Scientist: The target is a bacterial corrinoid adenosyltransferase: MGIYTKKGDSGTTGTLASKDRIRKDSVKIRAIGAVDELNSYLGVTASYSENSQTKEFISSLQRDLFLLNSILAGNKARFGTEKAKRLEKKIDELDKILLKLSNFILASGTKFSVHLQYCRSLSRRAERQVVALSQREKVSTGILKYLNRISDLLFTLARESNFRAGVTEEIWK

The starting design is a 68-residue minibinder: QPLFDQGYFRAYLISDPLSEEDRAYVRYYLPEYGYKDYRKGDYFLMYRGRAYIFKTLSESMDYIRRNQ

Computed backbone of the complex, before any changes:
Amino acid sequence: MGIYTKKGDSGTTGTLASKDRIRKDSVKIRAIGAVDELNSYLGVTASYSENSQTKEFISSLQRDLFLLNSILAGNKARFGTEKAKRLEKKIDELDKILLKLSNFILASGTKFSVHLQYCRSLSRRAERQVVALSQREKVSTGILKYLNRISDLLFTLARESNFRAGVTEEIWK
Amino acid sequence: QPLFDQGYFRAYLISDPLSEEDRAYVRYYLPEYGYKDYRKGDYFLMYRGRAYIFKTLSESMDYIRRNQ
């Protein structure tokens, strides 16, 4: 459910209160939109997924992002830090099989990997928008940690896809 | 927009012409790591959930290369 604003919506007549509410709603709408864009593109990305376990893991991310967005929109649900810890655990598990990088890599490889790299960039834009929102209203630490961690997870999954396909990571210099 | 946004890394120049979003981003993470040690003209680096400050772009790029 999106934020709906109109003249006379709340019955308020205060000019300063009205301007502050409009600005908060504008920042909130942009944050929700950025998270929704990431979530939608995760769906596109999942269509390139290599197996059902990975598809289900992406679905779990989409469910978290849906809940996260509902809270930004006013839902009184809890978004705890355990959700970000789940992402960290997954990163740590995958790190055990991935080679340490010695240089930056290009966003290349399998189709699944390159779309995950785009999800990474979308998640960083979403994080910036939600951090901007947090300057105007309280946003839970769990939400902010999750958005910070998901970009690293998406990059790690992109690397896993290339590793399992036997694709050599292209080095940017 | 960050100066550099690749892999696990993001880097910003701490200066007056940052966008409102980017300024909010840097300010949100700076208190966690001791803001008093940081100045305009420094480079802010976010790497795997941790924030770092460097005095020059060369230092930040060297850190990135050694620690990816």

What is the site like?

Colleague: It is a mostly helical surface, mixing the target's charged Arg120, Arg124, Glu127, Arg128 and Asp152 with nonpolar Val131, Leu144 and Phe155. Every structure and effect here is computed, with no binding measurements behind it. Each mutant is compared with the incumbent, the best design so far.

Scientist: Take Y29M/M61V/Q68L. Tyr29, in the binder's first helix, hydrogen-bonds to target Glu127 and Asn148. Met61 grazes target Phe104, and Gln68 packs on Leu101, Asn103 and Phe104 there. In the model, does the complex tighten or loosen?

Colleague: It loosens greatly, leaving no reliable pose. Methionine cannot reproduce the tyrosine's hydrogen bonds, which may matter, but three simultaneous substitutions prevent assigning blame.

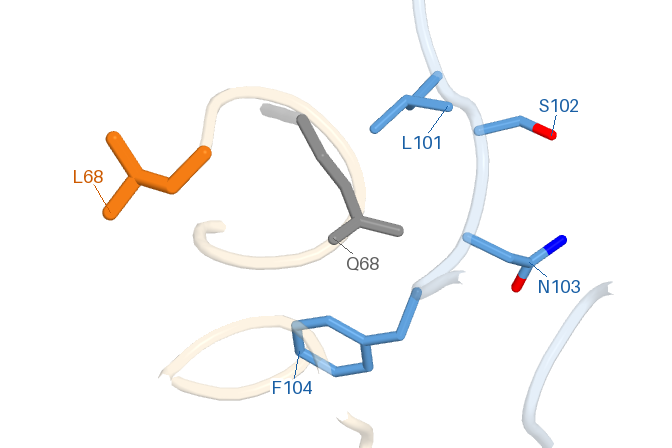
Q68L overlaid on the incumbent's pose near target Leu101, Asn103 and Phe104, with the old side chain gray, the new one orange and target residues blue. Each close-up shows one of several predicted models, with close polar atoms joined by dashes; some don't hold up in repeat predictions, and the text doesn't count them.

Scientist: Glu21, in the same helix, hydrogen-bonds to target Gln129. Does E21D cost any predicted binding?

Colleague: No, it holds about level, and the incumbent stays. Asp21 keeps that bond and forms a salt bridge with target Arg30, so a shorter acid seems to serve equally well.

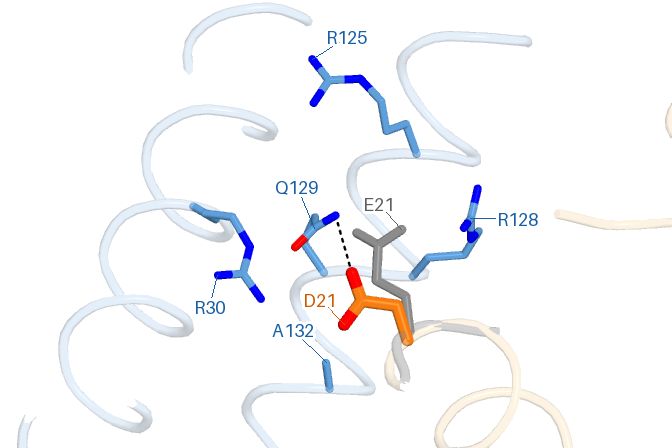
E21D beside target Arg30, Arg128 and Gln129.

Scientist: Y29Q/R66A replaces the tyrosine bonded to target Glu127 and Asn148, plus a second-helix arginine with no steady contact. Which way is binding expected to go?

Colleague: Sharply downward, with no dependable pose. Glutamine can hydrogen-bond but lacks the ring's reach and rigidity. That is my suspect, though Arg66 could matter to the binder's fold.

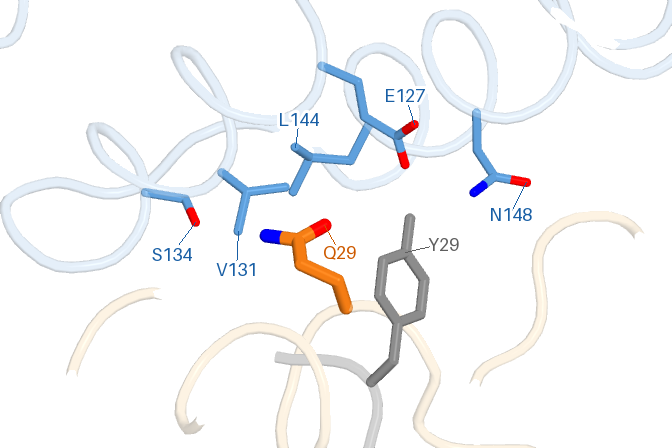
Y29Q overlaid on the incumbent's pose near target Glu127 and Asn148.

Scientist: Gln6, in the binder's first strand, only brushes target Phe104, Ile105, Arg120 and Arg124. Predicted verdict on Q6L?

Colleague: Neutral, so it is not kept. Leu6 packs against Phe104, a sensible nonpolar pairing that brings no evident gain.

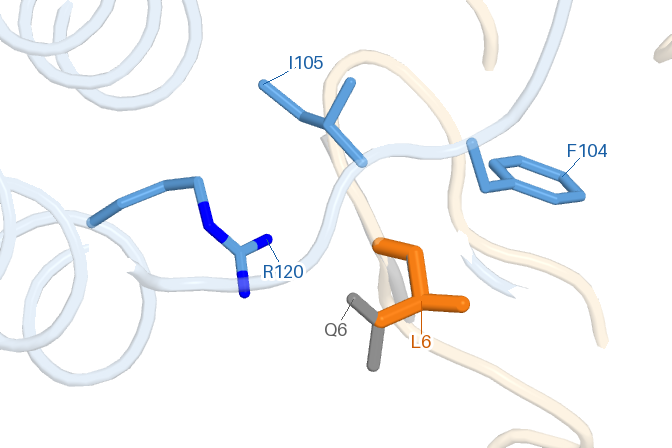
Q6L beside target Phe104, Ile105 and Arg120.

Scientist: In F4L/Y8W/R65Q, Phe4 starts out against target Phe104, and Arg65 skims target Ser102. Tyr8, in a loop, packs on target Asp152 and Phe155 and hydrogen-bonds to Thr156. Is the modelled complex tighter or looser?

Colleague: Looser, and its pose is uncertain. Tryptophan is bulkier and lacks the hydroxyl, so it may fit Tyr8's place poorly, although the other substitutions could contribute.

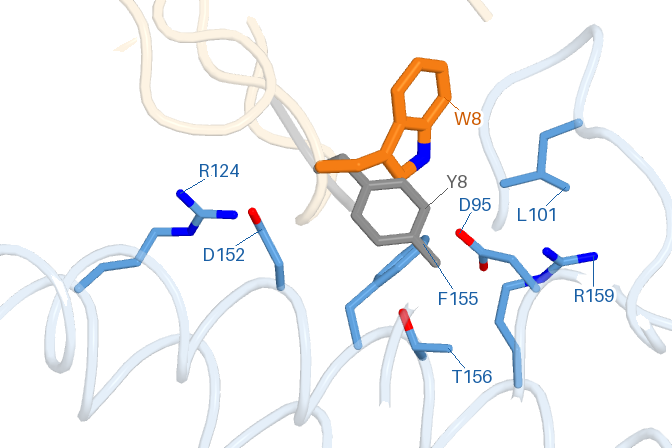
Y8W near target Asp152, Phe155 and Thr156.

Scientist: Asp5, in the first strand, forms salt bridges with target Arg120 and Arg124. Is there a predicted cost to D5E?

Colleague: Essentially none, and the incumbent stands. The longer Glu5 pairs with Arg124 and Arg128 instead. This arginine cluster apparently accommodates either acid.

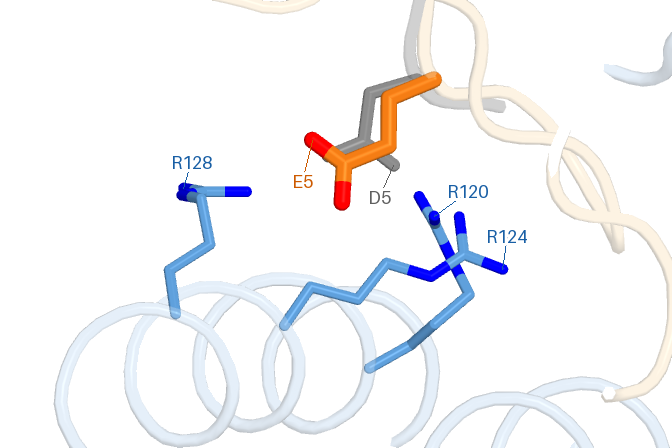
D5E among target Arg120, Arg124 and Arg128.

Scientist: P2W/D5E/Y25Q repeats that swap, replaces a proline grazing target Arg128, and removes Tyr25. That first-helix residue hydrogen-bonds to target Glu127 and packs on Glu127, Arg128 and Val131. Where does computed binding go?

Colleague: Far downward, without a trustworthy pose. D5E was harmless alone, so suspicion falls on losing Tyr25's broad packing or adding tryptophan's bulk.

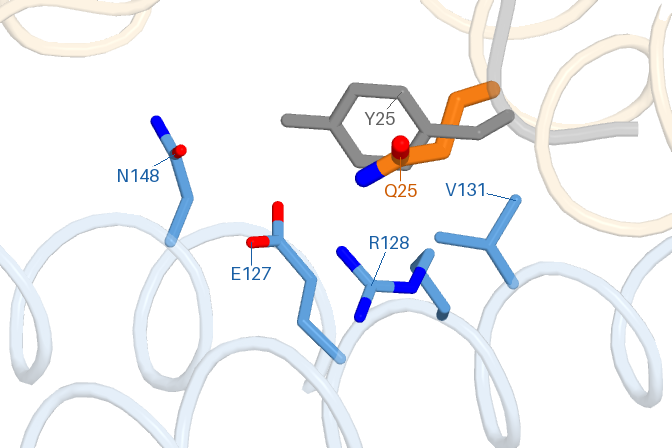
Y25Q near target Glu127, Arg128 and Val131.

Scientist: Y8H alone changes the ring lying against target Asp152 and Phe155 and bonded to Thr156. What is the model's verdict?

Colleague: Strongly detrimental; no convincing pose remains. This isolates position 8. Histidine is aromatic too, but shorter and more polar, and probably cannot supply both the packing and the distant hydrogen bond.

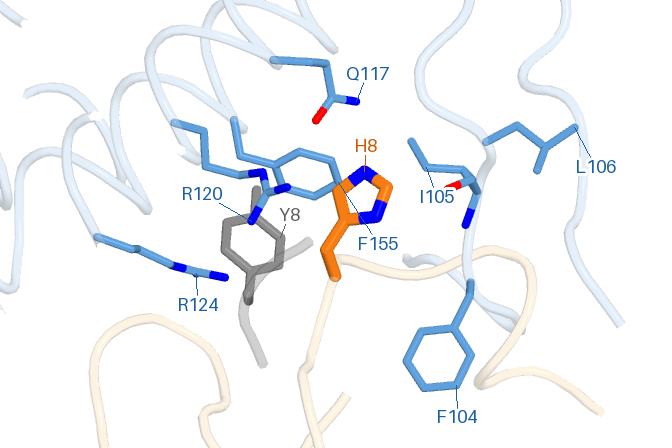
Y8H overlaid on the incumbent's pose near target Arg120, Arg124 and Phe155.

Scientist: Pro17 sits in a binder loop, with no steady target contact. Does P17E tighten or loosen the predicted complex?

Colleague: It tightens it, and this mutant becomes the incumbent. Glu17 makes no steady contact either. Elsewhere, binder Tyr8 gains a hydrogen bond to target Arg159, while Tyr29 loses its bond to Asn148. The Arg159 bond also appeared with the neutral E21D, so contacts do not explain the gain.

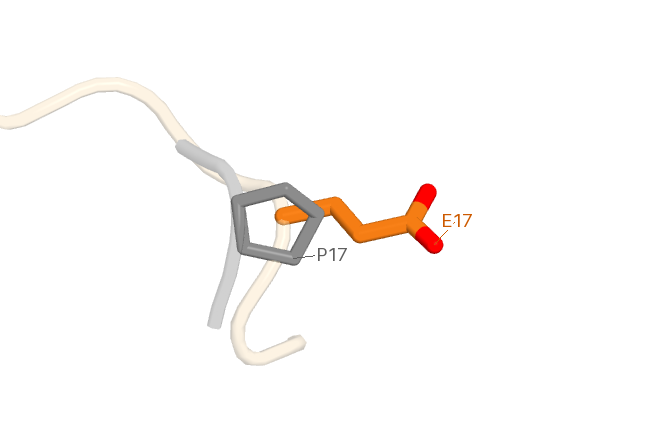
P17E, with no target residue close enough to draw.

Scientist: F4M/Q6R alters the first strand, where Phe4 packs on target Phe104 and Gln6 has only glancing contacts. Does it cost binding in the model?

Colleague: No, it gains, and both substitutions join the incumbent. Met4 has no steady contact, and Arg6 only brushes target Arg120, Arg124 and Trp172. Binder Asp5 and Gly7 even lose backbone hydrogen bonds to Arg120. The cause is unclear, but Phe4's packing appears dispensable.

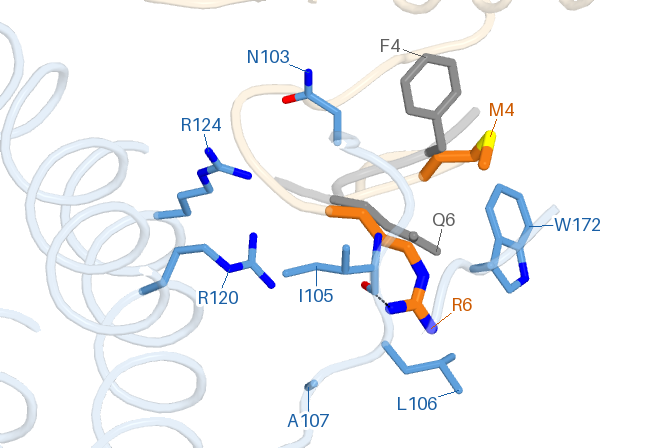
F4M/Q6R near target Arg120, Arg124 and Trp172.

Scientist: Consider Y8E/Y25I. Tyr8 now touches target Asp152, Phe155, Thr156 and Arg159, while Tyr25 lies on target Glu127, Arg128 and Val131. In which direction is binding predicted to move?

Colleague: Steeply downward, with no credible pose. Glu8 would put negative charge near Asp152, and Ile25 lacks tyrosine's flat ring and hydroxyl. Either could be responsible.

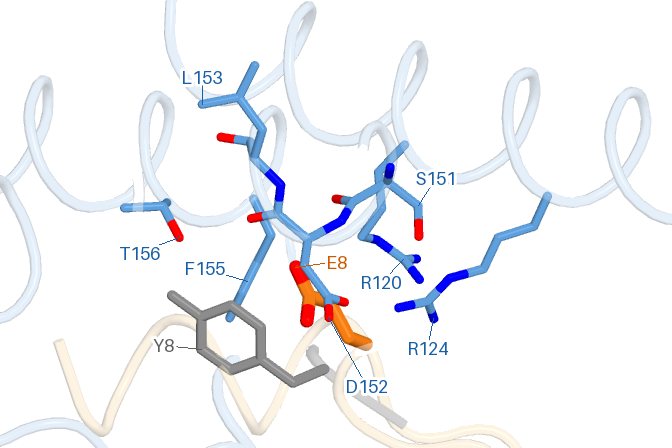
Y8E overlaid on the incumbent's pose near target Asp152, Phe155 and Thr156.

Scientist: A11L/P31K/S60A changes the second strand, first helix and second helix, all at positions without steady target contact. Computed verdict?

Colleague: Beneficial, and all three carry forward. The new residues also stay off the target. Binder Gly7 regains its backbone bond to target Arg120, while Tyr25 slips off Val131. Lysine and alanine suit helices better than proline and serine, so a steadier fold is plausible, but no single substitution can take credit.

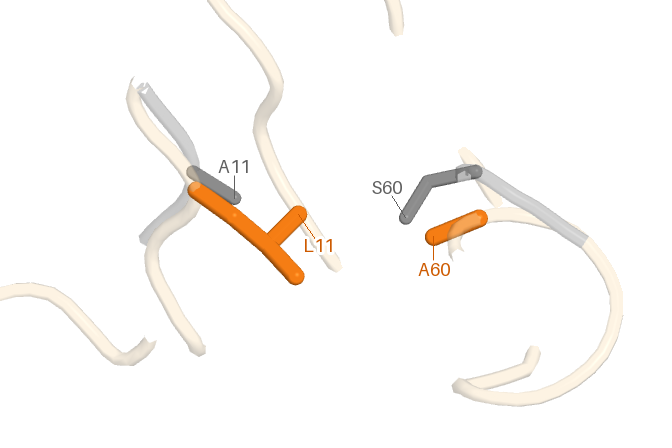
A11L and S60A, with no target residue close enough to draw.

Scientist: K36T/L57E changes a loop lysine and a second-helix leucine, neither steadily touching the target. Does the modelled complex tighten or loosen?

Colleague: It loosens severely, and the pose becomes unreliable. Interface contacts offer no explanation. If Leu57 helps pack the binder's core, a charge there could disrupt the fold, but that is conjecture.

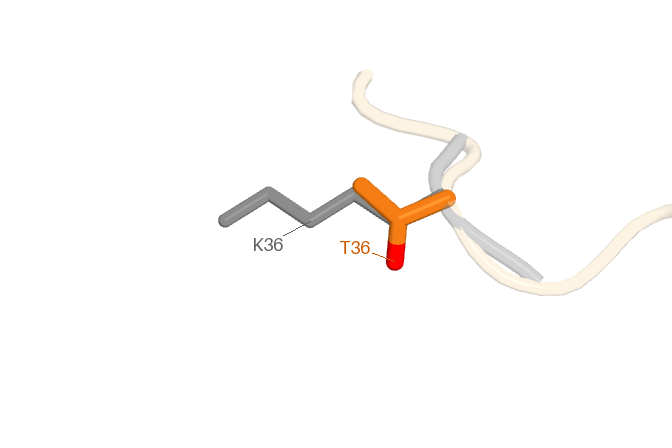
K36T overlaid on the incumbent's pose, with no target residue close enough to draw.

Scientist: By now Arg6 packs on target Trp172, and the first helix's Asp22, initially salt-bridged to target Arg128, only grazes it. Does R6K/D22R cost predicted binding?

Colleague: Yes, a great deal, with no settled pose. Arg22 would face a like charge in Arg128, and lysine lacks arginine's flat group for lying against tryptophan. The two effects cannot be separated.

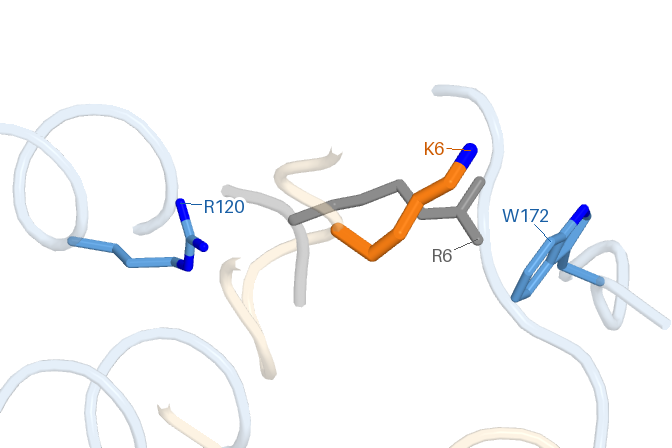
R6K overlaid on the incumbent's pose near target Arg120 and Trp172.

Scientist: Tyr29 currently hydrogen-bonds to target Glu127 and packs on Glu127 and Asn148. Which way does Y29N push computed binding?

Colleague: Downward. Asn29 makes only slight contact with Asn148 and loses Glu127. Together with the methionine and glutamine mutants, this suggests the position needs a long ring ending in a hydrogen-bond donor.

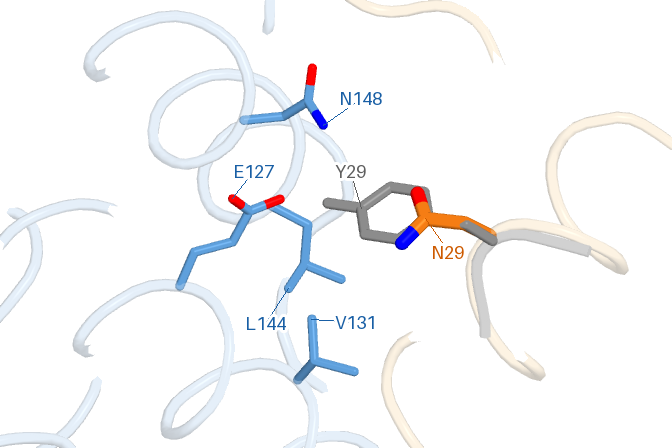
Y29N near target Glu127, Leu144 and Asn148.

Scientist: In D5N/F9L/R48I, Asp5 starts paired with target Arg120 and Arg124, and second-strand Phe9 bonds to Arg124 through its backbone. Arg48, in a loop, pairs with target Asp95 but lies near the like charge of Arg159. Predicted verdict?

Colleague: Strongly detrimental. Asn5 has just a hydrogen bond to Arg124, Leu9 keeps the backbone bond, and Ile48 merely skims target Asp152. Losing salt bridges at two positions is the likely reason, though Phe9's ring may also support the fold.

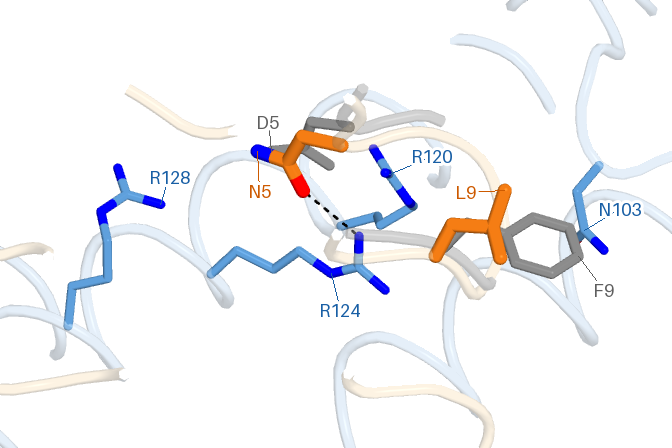
D5N and F9L near target Arg120, Arg124 and Arg128.

Scientist: Which design comes out best overall?

Colleague: The one carrying F4M/Q6R/A11L/P17E/P31K/S60A, predicted to bind far better than the start, with a confidently modelled interface: QPLMDRGYFRLYLISDELSEEDRAYVRYYLKEYGYKDYRKGDYFLMYRGRAYIFKTLSEAMDYIRRNQ

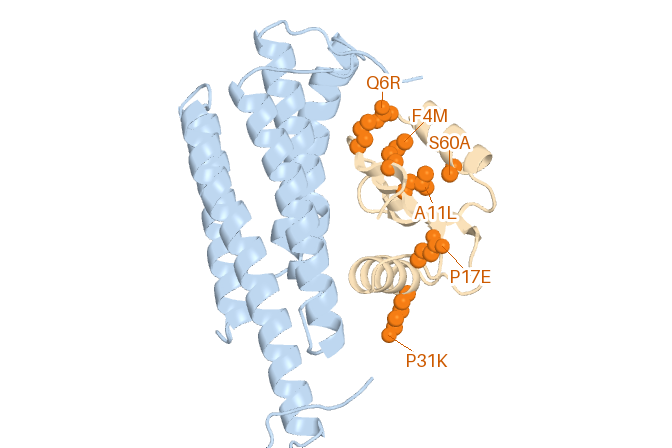
The final complex, with the target pale blue, the binder pale orange and side chains that differ from the start as orange spheres.

Scientist: So what does this target want from a binder?

Colleague: The predictions favor tyrosine at binder position 8, against target Asp152, Phe155, Thr156 and Arg159, and at 29, against Glu127 and Asn148. Single substitutions support both. They also favor Tyr25 on target Glu127 and Arg128, and Arg48 opposite Asp95, although that evidence comes from combined changes.

For the target's arginines, they favor an acid at binder positions 5 and 21, either aspartate or glutamate, with backbone hydrogen bonds from Gly7 and Phe9. Binder Arg10 pairs with target Glu127 and Tyr28 covers Val131 and Leu144, but neither is varied here.

The predictions argue against shrinking the interface tyrosines and, less directly, against removing salt bridges, putting positive charge at 22 or charging position 57. The modelled gains come from the interface's edge and beyond, with those central side chains left intact.